# Shaping a minibinder against a TraR/DksA family regulator

The starting design was a 93-residue minibinder with two helices joined by a loop, and it had no well-defined position on its target, a TraR/DksA family transcriptional regulator from Microbacteriaceae. All structures and outcomes here were computed rather than measured, with each design judged at its predicted interface.

Target sequence: MIDSAPLHRARAEAEADIRELTAAMESLRTTRESSSDDDEHDPEGPTLSSEWSRIRGLLTAAENRLADAEAAWARVADGTYGTCLRCGSAIPPGRLEVRPTAAYCVACASLR

Starting binder sequence: QPPSSSSSRLERIEYMILLIIDTIEDIIEDLRAVAAAAAAAGLLRGLRDGGRDPPHDTTHHDILNKIIQKILKRIKEKIIKLIKKFIKLLKKL

Predicted complex (target, then binder):
Amino acid sequence: MIDSAPLHRARAEAEADIRELTAAMESLRTTRESSSDDDEHDPEGPTLSSEWSRIRGLLTAAENRLADAEAAWARVADGTYGTCLRCGSAIPPGRLEVRPTAAYCVACASLR
Amino acid sequence: QPPSSSSSRLERIEYMILLIIDTIEDIIEDLRAVAAAAAAAGLLRGLRDGGRDPPHDTTHHDILNKIIQKILKRIKEKIIKLIKKFIKLLKKL
């Protein structure tokens, strides 16, 4: 009854992003080990640390998207998908088309 | 509970405006992710090392560029969906 293709896509995209970002972090770690330098004044030193922090942020965001997809699947399984977790109102179908993992209606989502 | 067909025209318009705003906010988060990936992959490298790649490999830069393209495609899809919903609203008014 529920079109599950958007949830499958959301989960698959998050999983692929996690794999790719994990590979990017490993590549950056390997570059740091191979680029071991003896110059304390290397102006590019903070650049690699900045790249690490940015990739870590992207990875965290992808992990959160996966968690949201898994939670949305759990709501499909228990029959509450499409119901706002805060107020119990129906989540608009248009919102679910754009955000398949939405747990809240628009009003409750804005109360952050 | 699904929208009632007895809802006033103004209530339906307000509801659709809120959905549009929510979609725009979601797109803004995707844009922030693109900016972060771009800073990590290419722009920072060009500013710091004069465009010279690290001496080993560029695998993490290639991966980040692919992530950027995927996010841009998601943004395009969201915009297209938003336009289609807006057109449906106009036809119902």
């Amino acid at each position: 009854m529920i079109d599950s293709a958007p949830l499958h896509r959301a989960r698959a995209e998050a999983e692929a992003d996690i794999r790719e970002l994990t590979a990017a972090m490993e590549s950056l770690r390997t570059t740091r080990e191979s680029s071991s330098d003896d110059d304390e004044h290397d102006p590019e030193g903070p650049t690699l640390s900045s790249e690490w922090s940015r990739i870590r942020g992207l990875l965290t965001a992808a992990e959160n998207r996966l968690a949201d997809a898994e939670a949305a699947w759990a709501r499909v399984a228990d029959g509450t998908y499409g119901t706002c977790l805060r107020c119990g109102s129906a989540i608009p179908p248009g919102r679910l088309e754009v955000r398949p993992t939405a747990a809240y209606c628009v009003a409750c989502a804005s109360l952050r | 509970q699904p929208p009632s067909s007895s809802s006033s025209r103004l209530e339906r318009i307000e509801y659709m405006i809120l959905l549009i705003i929510d979609t725009i906010e979601d797109i803004i988060e995707d844009l922030r992710a693109v900016a972060a990936a771009a800073a990590a992959a290419g722009l920072l490298r060009g500013l710091r090392d004069g465009g010279r790649d690290p001496p080993h490999d560029t695998t993490h830069h290639d991966i980040l560029n692919k992530i950027i393209q995927k996010i841009l495609k998601r943004i395009k899809e969201k915009i297209i969906k938003l336009i289609k919903k807006f057109i449906k609203l106009l036809k119902k008014l």

Each step applied mutations to the baseline, the best binder up to that point.

## The helices and their neighboring loops

Step 1 changed Ala37 to Gly and Arg48 to Gln, and predicted affinity stayed about the same. Glycine removed a methyl group from helix 1, while glutamine removed a positive charge from the connecting loop. The binder still had no clear placement, and the starting design remained the baseline.

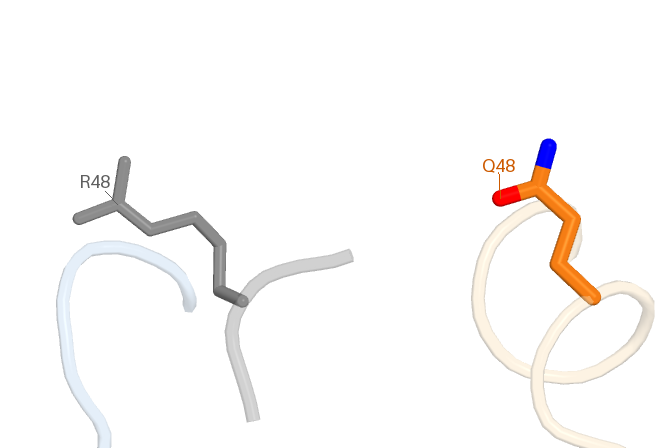
Arg48 to Gln, with the old binder laid onto the new pose, the old side chain gray and the new one orange; target residues, blue in close-ups, are too distant to appear here. Dashes in these pictures mark polar contacts in a single prediction; the description keeps to bonds found in a majority of the models.

Step 2 paired Arg12 to Ala with His60 to Arg, and the design was predicted to bind worse. In effect, an arginine left helix 1 and another appeared on helix 2. With no dependable contacts to compare, the loss could not be traced to either site, and the pair was dropped.

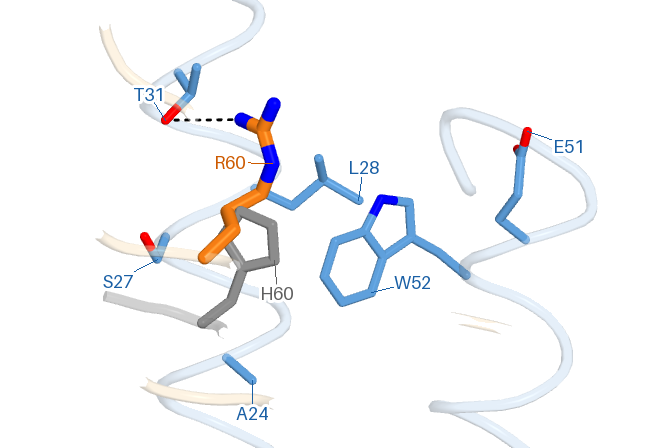
His60 to Arg, with target Ala24, Ser27, Leu28, Thr31, Glu51 and Trp52.

In step 3, Asp26 to Glu and Ala40 to Glu lowered predicted affinity. Both sat in helix 1, where the first lengthened an acidic side chain and the second added a new one. What they faced on the target was uncertain, and neither was kept.

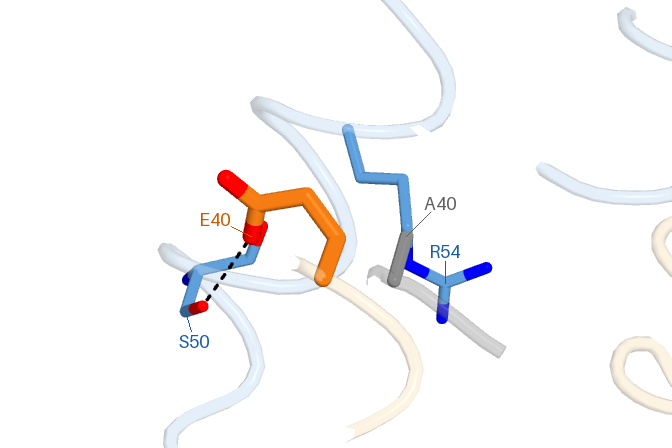
Ala40 to Glu, with target Ser50 and Arg54 and the old binder laid onto the new pose.

Step 4 changed Lys78 to Leu and Lys81 to Arg, giving a design predicted to bind worse. Helix 2 lost a charge at position 78 and kept one, in a broader group, at position 81. The modelled complex was too uncertain to explain the result, and the baseline stood.

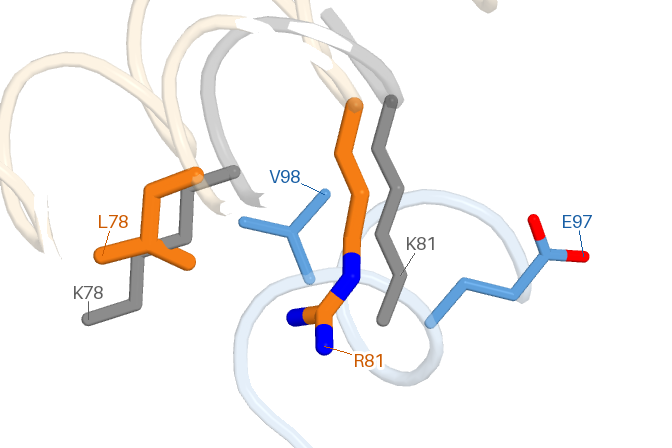
Lys81 to Arg and Lys78 to Leu, with target Glu97 and Val98.

With Leu18 to Glu and Arg74 to Met in step 5, predicted affinity was lower. Helix 1 traded a hydrophobic side chain for a charged one, and helix 2 did the reverse. No definite interface emerged, and both mutations were discarded.

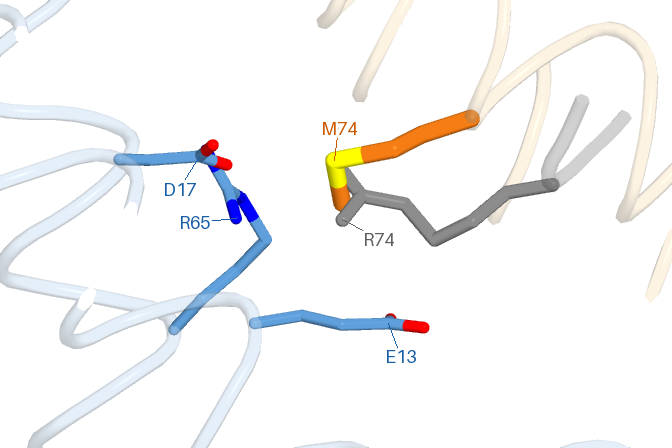
Arg74 to Met, with target Glu13, Asp17 and Arg65.

Step 6, Gln1 to Glu with Ala40 to Asp, was predicted to bind worse and was set aside. It added negative charge at the binder's N-terminus and late in helix 1. Aspartate supports helices less well than alanine, a possible cost, but there were no reliable contacts to interpret.

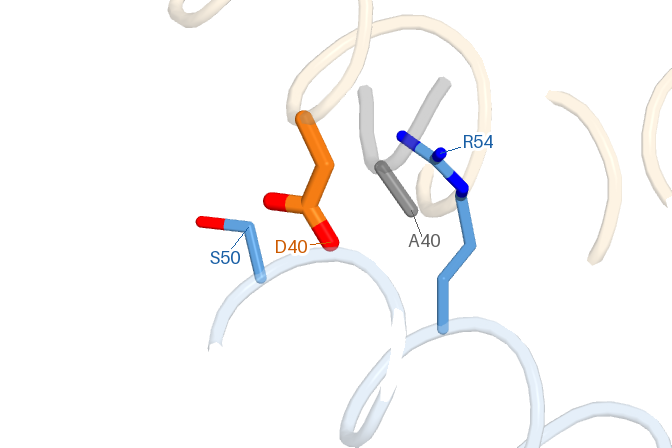
Ala40 to Asp, with target Ser50 and Arg54 and the old binder superimposed on the new pose.

Thr23 to Val and Ala33 to Val, in step 7, left predicted affinity essentially unchanged. Both made helix 1 more hydrophobic, one by replacing a hydroxyl with a methyl and the other by adding bulk. The binder's position stayed unresolved, and the baseline was retained.

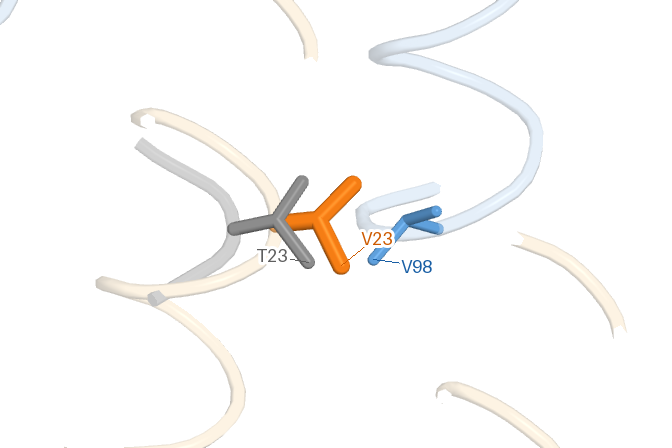
Thr23 to Val, with target Val98.

## Nonpolar and charged sites along the binder

Step 8 introduced Leu64 to Lys and Lys70 to Ser, and predicted affinity fell. The pair moved a positive charge earlier along helix 2, removed a leucine and left a short polar side chain at position 70. No trustworthy contacts accounted for the fall, and neither mutation was carried forward.

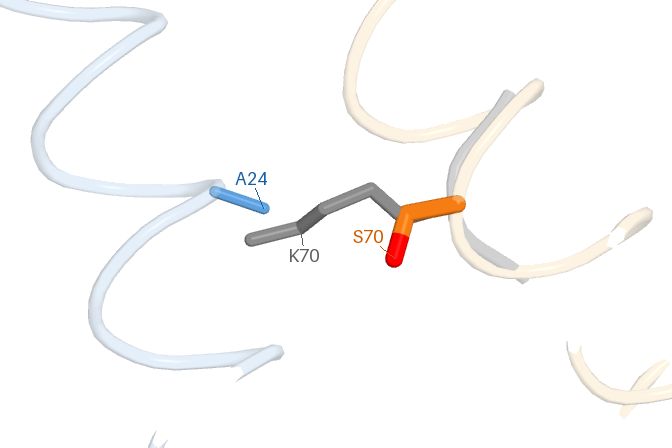
Lys70 to Ser, with target Ala24 and the old binder laid onto the new pose.

In step 9, Ala37 to Phe and Arg48 to Met produced a design predicted to bind worse. These helix 1 and loop positions had tolerated glycine and glutamine in step 1. Large hydrophobic replacements did not settle the binder onto the target, and they were dropped.

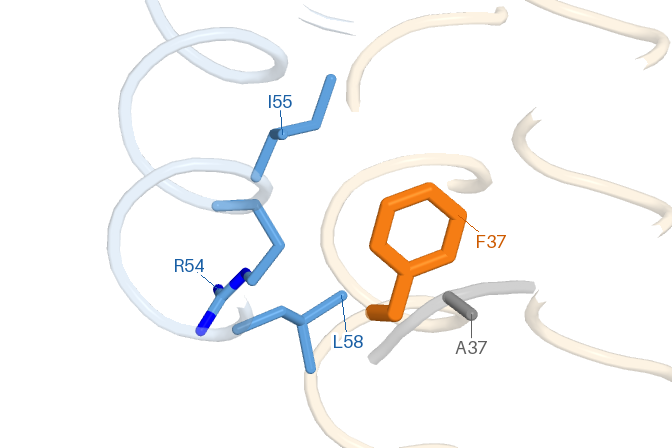
Ala37 to Phe, with target Arg54, Ile55 and Leu58.

Step 10 combined Leu19 to Arg with Arg74 to Met, and predicted affinity was lower. Net charge was preserved, but an arginine shifted from helix 2 into a hydrophobic stretch of helix 1. The binding arrangement remained unclear, and the baseline held.

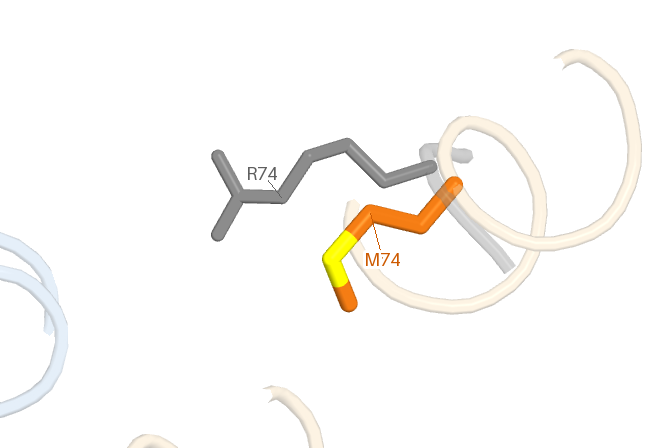
Arg74 to Met, with the old binder laid onto the new pose and no target residue near enough to draw.

After Leu64 to Arg and Ile67 to Trp in step 11, the binder was predicted to bind worse. These large side chains sat about a turn apart on helix 2. Crowding was conceivable, though the uncertain placement could not confirm it, and the pair was rejected.

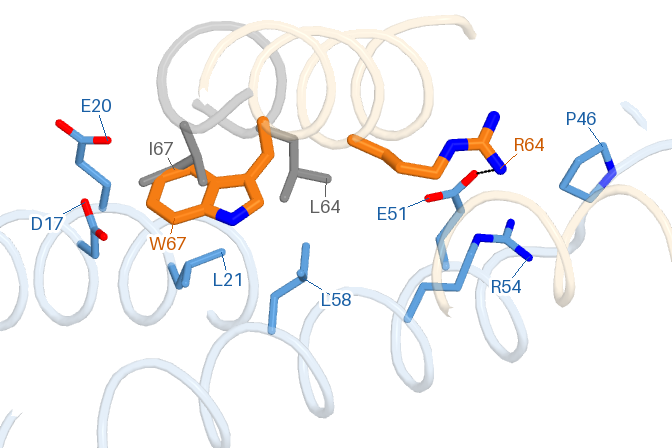
Ile67 to Trp and Leu64 to Arg, with target residues including Asp17, Glu20, Leu21, Glu51, Arg54 and Leu58.

Step 12 changed Arg74 to Met and Lys81 to Arg, lowering predicted affinity. Helix 2 lost a positive charge without gaining a defined interface, and the baseline stayed. Every design with Met74 had fared worse, hinting that the arginine was useful, although another mutation always accompanied it.

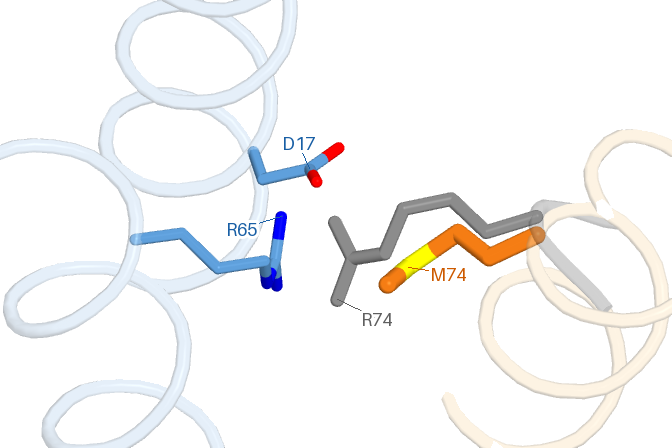
Arg74 to Met, with target Asp17 and Arg65 and the old binder superimposed on the new pose.

## The early and middle turns of each helix

In step 13, Ile63 to Lys and Arg74 to Asp gave lower predicted affinity. One put a charge at a hydrophobic site on helix 2, and the other reversed a charge farther along. This also fitted a preference for Arg74, but no reliable contacts separated the effects. Neither was kept.

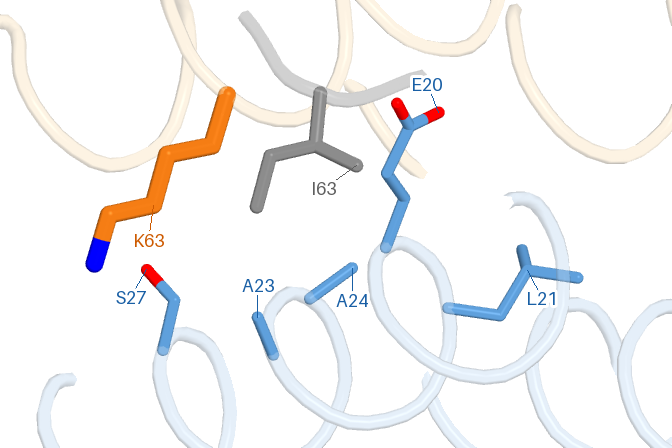
Ile63 to Lys, with target Glu20, Leu21, Ala23, Ala24 and Ser27.

Step 14 brought Leu19 to Ile and Ile67 to Ser, and the result was predicted to bind worse. The helix 1 mutation only moved a branch point, whereas the helix 2 mutation removed much of a hydrophobic side chain. The model could not show which mattered, and both were discarded.

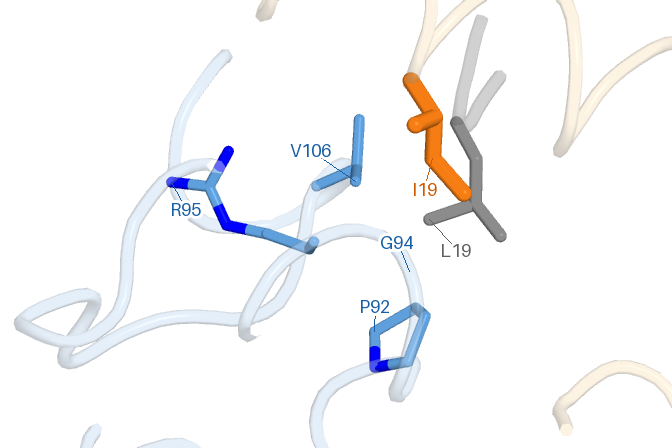
Leu19 to Ile, with target Pro92, Gly94, Arg95 and Val106.

With Leu19 to Lys and Asp22 to Glu in step 15, predicted affinity dropped. Opposite charges a turn apart can pair within a helix, but these helix 1 mutations brought no clear placement on the target. The starting design was still the baseline.

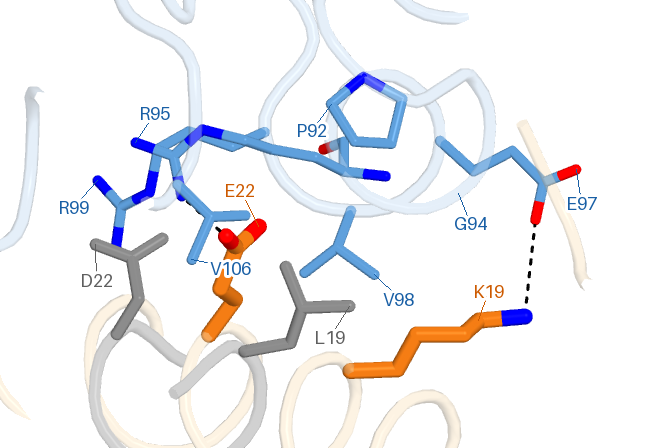
Asp22 to Glu and Leu19 to Lys, with target residues including Gly94, Arg95, Glu97, Val98 and Arg99.

Step 16 changed His60 to Arg and Lys70 to Arg, and predicted affinity was far higher. Where the old residues had no assignable partners, helix 2 now lay in a well-defined position. Binder Arg60 rested against target Ala24, Ser27 and Leu28, hydrogen-bonded to Ser27 and Thr31, and formed a salt bridge with Glu51. Binder Arg70 lay against target Glu13 and formed salt bridges with Asp17 and Glu20.

Arginine plausibly suited this acidic surface because its long side chain ends in a flat, charged group that can engage several oxygen atoms at once. Histidine is shorter and usually neutral, and lysine has a more compact tip. Neither mutation could take sole credit: Arg70 was never tried alone, and Arg60 had been part of a worse design alongside Arg12 to Ala. The pair became the new baseline.

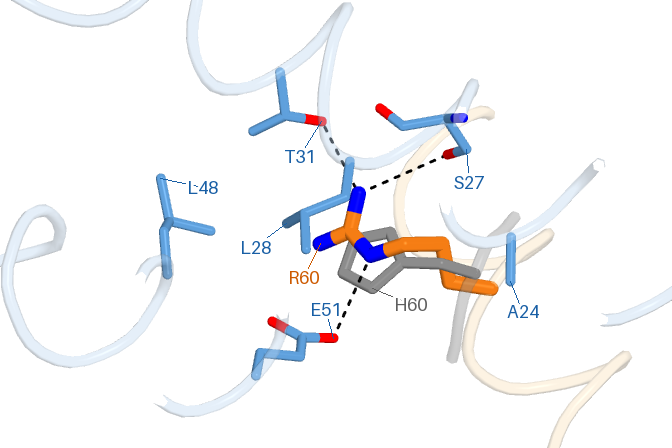
His60 to Arg, with target Ala24, Ser27, Leu28, Thr31, Leu48 and Glu51.

## The target surfaces around Val106 and Arg54

In step 17, Asp22 to Leu and Ala36 to Ile gave a design predicted to bind better. On helix 1, Asp22 had touched target Arg95 and Val106, formed salt bridges with Arg95 and Arg99, and made a backbone hydrogen bond with Arg99. Leu22 gave up those polar links, stayed against Arg95 and Val106, and also reached Ala109. Farther along the helix, Ala36 had only grazed target Leu58, whereas Ile36 nestled against both Leu58 and Arg54.

Nearby contacts shifted too. Binder Tyr15 and Leu18 gained contact with target Val106, and binder Thr23 with target Val98. Binder Leu19 and Asp26 lost their packing against target Pro92 and Arg99, respectively. A better nonpolar fit may have outweighed the lost salt bridges, though the share of each mutation was unknown. Both joined the baseline.

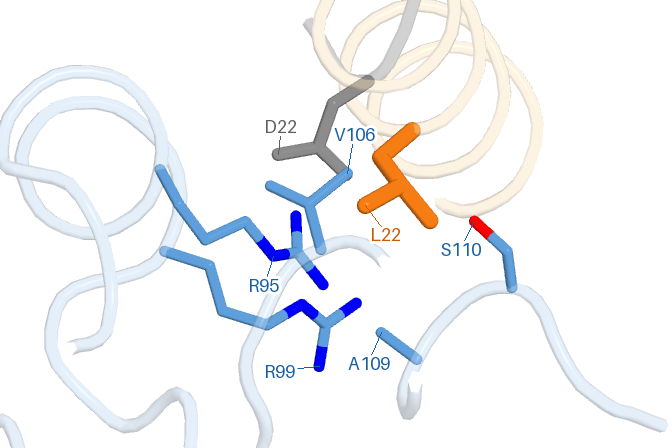
Asp22 to Leu, with target Arg95, Arg99, Val106, Ala109 and Ser110.

Step 18 paired Leu19 to Tyr with Leu43 to Asp, and predicted affinity was much lower. Binder Leu19 had fitted against target Gly94 and Arg95, but the larger tyrosine met Glu97 and Val98 instead. At the far end of helix 1, Leu43 had covered target Thr47 and Ser50, and aspartate exchanged that packing for a salt bridge with Arg54.

Binder Arg74 gained contact with target Glu13, but binder Tyr15 and Leu22 came away from target Val106, and Leu22 also lost Ala109. The new salt bridge apparently could not offset the disturbed packing along helix 1. Either mutation could have been responsible, and both were dropped.

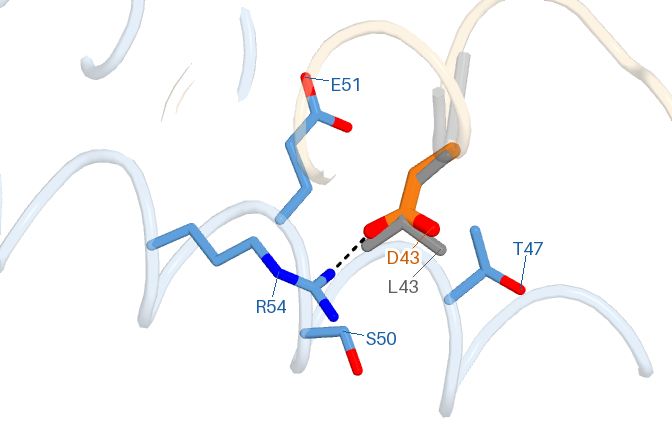
Leu43 to Asp, with target Thr47, Ser50, Glu51 and Arg54.

Step 19 changed Leu18 to Lys and Thr59 to Tyr, and the design was predicted to bind worse. On helix 1, Lys18 still touched target Val106, as leucine had. On helix 2, Thr59 had lacked a consistent partner, while Tyr59 reached target Ser27. Binder Arg60 lost its packing against that same serine, binder Leu19 lost target Gly94, and binder Ile67 gained target Asp17. A charge beside the nonpolar valine may have been costly, or the tyrosine may have crowded Arg60. The baseline was kept.

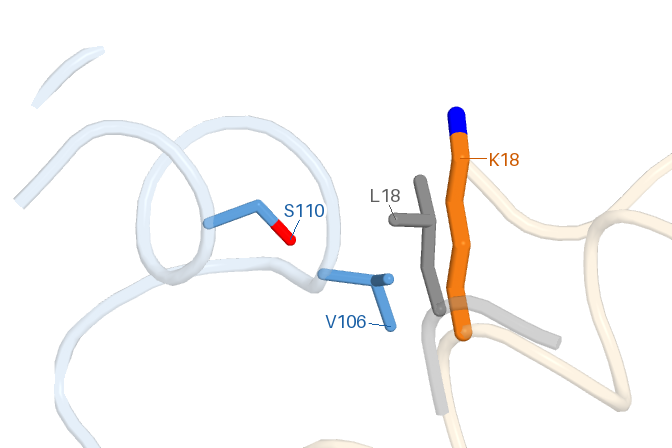
Leu18 to Lys, with target Val106 and Ser110.

## The interface as a whole

The best design came from step 17 and carried Asp22 to Leu, Ala36 to Ile, His60 to Arg and Lys70 to Arg. It was predicted to bind far better than the starting design, with a confidently modelled interface.

Final binder sequence: QPPSSSSSRLERIEYMILLIILTIEDIIEDLRAVAIAAAAAGLLRGLRDGGRDPPHDTTRHDILNKIIQRILKRIKEKIIKLIKKFIKLLKKL

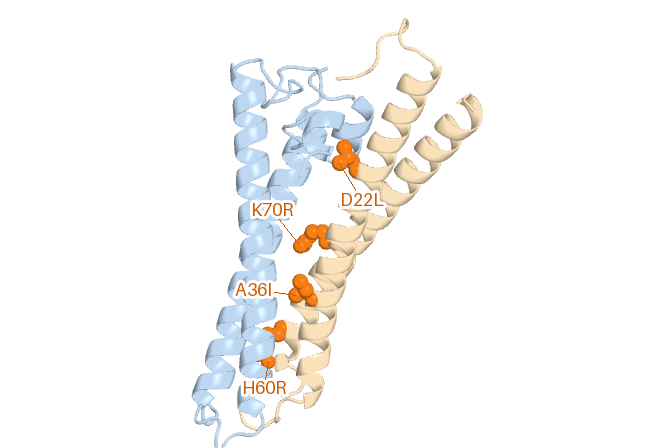
The final complex, with the target pale blue, the binder pale orange and the side chains that differ from the start as orange spheres.

On helix 2, the predictions favored long, positively charged side chains facing the target's acids: Arg60 at Glu51, Arg70 at Asp17 and Glu20, and the original Arg74 at Glu13, although Arg74 also sat near the like charge of target Arg65. Between them, binder Ile63 and Ile67 supplied nonpolar packing against the target's helix from Glu20 to Ala24. Binder Lys81 and Lys85 engaged target Glu97 farther along.

On helix 1, they favored hydrophobic side chains: Tyr15, Leu18 and Leu22 around target Val106, Leu19 against Gly94 and Arg95, Ile36 against Arg54 and Leu58, and Leu43 over Thr47 and Ser50. Acids still had a place, with binder Asp26 pairing with target Arg95 and Arg99, and binder Glu29 with Arg99.

Because mutations always came in pairs, the warnings were less certain. The predictions argued against replacing binder Leu19, Ile67 or Arg74, and against adding charge at binder positions 18, 40, 43, 63 or 64. Overall, they favored arginines on the target's acidic surface and close nonpolar packing on its hydrophobic patches, without trading that packing away for an extra salt bridge.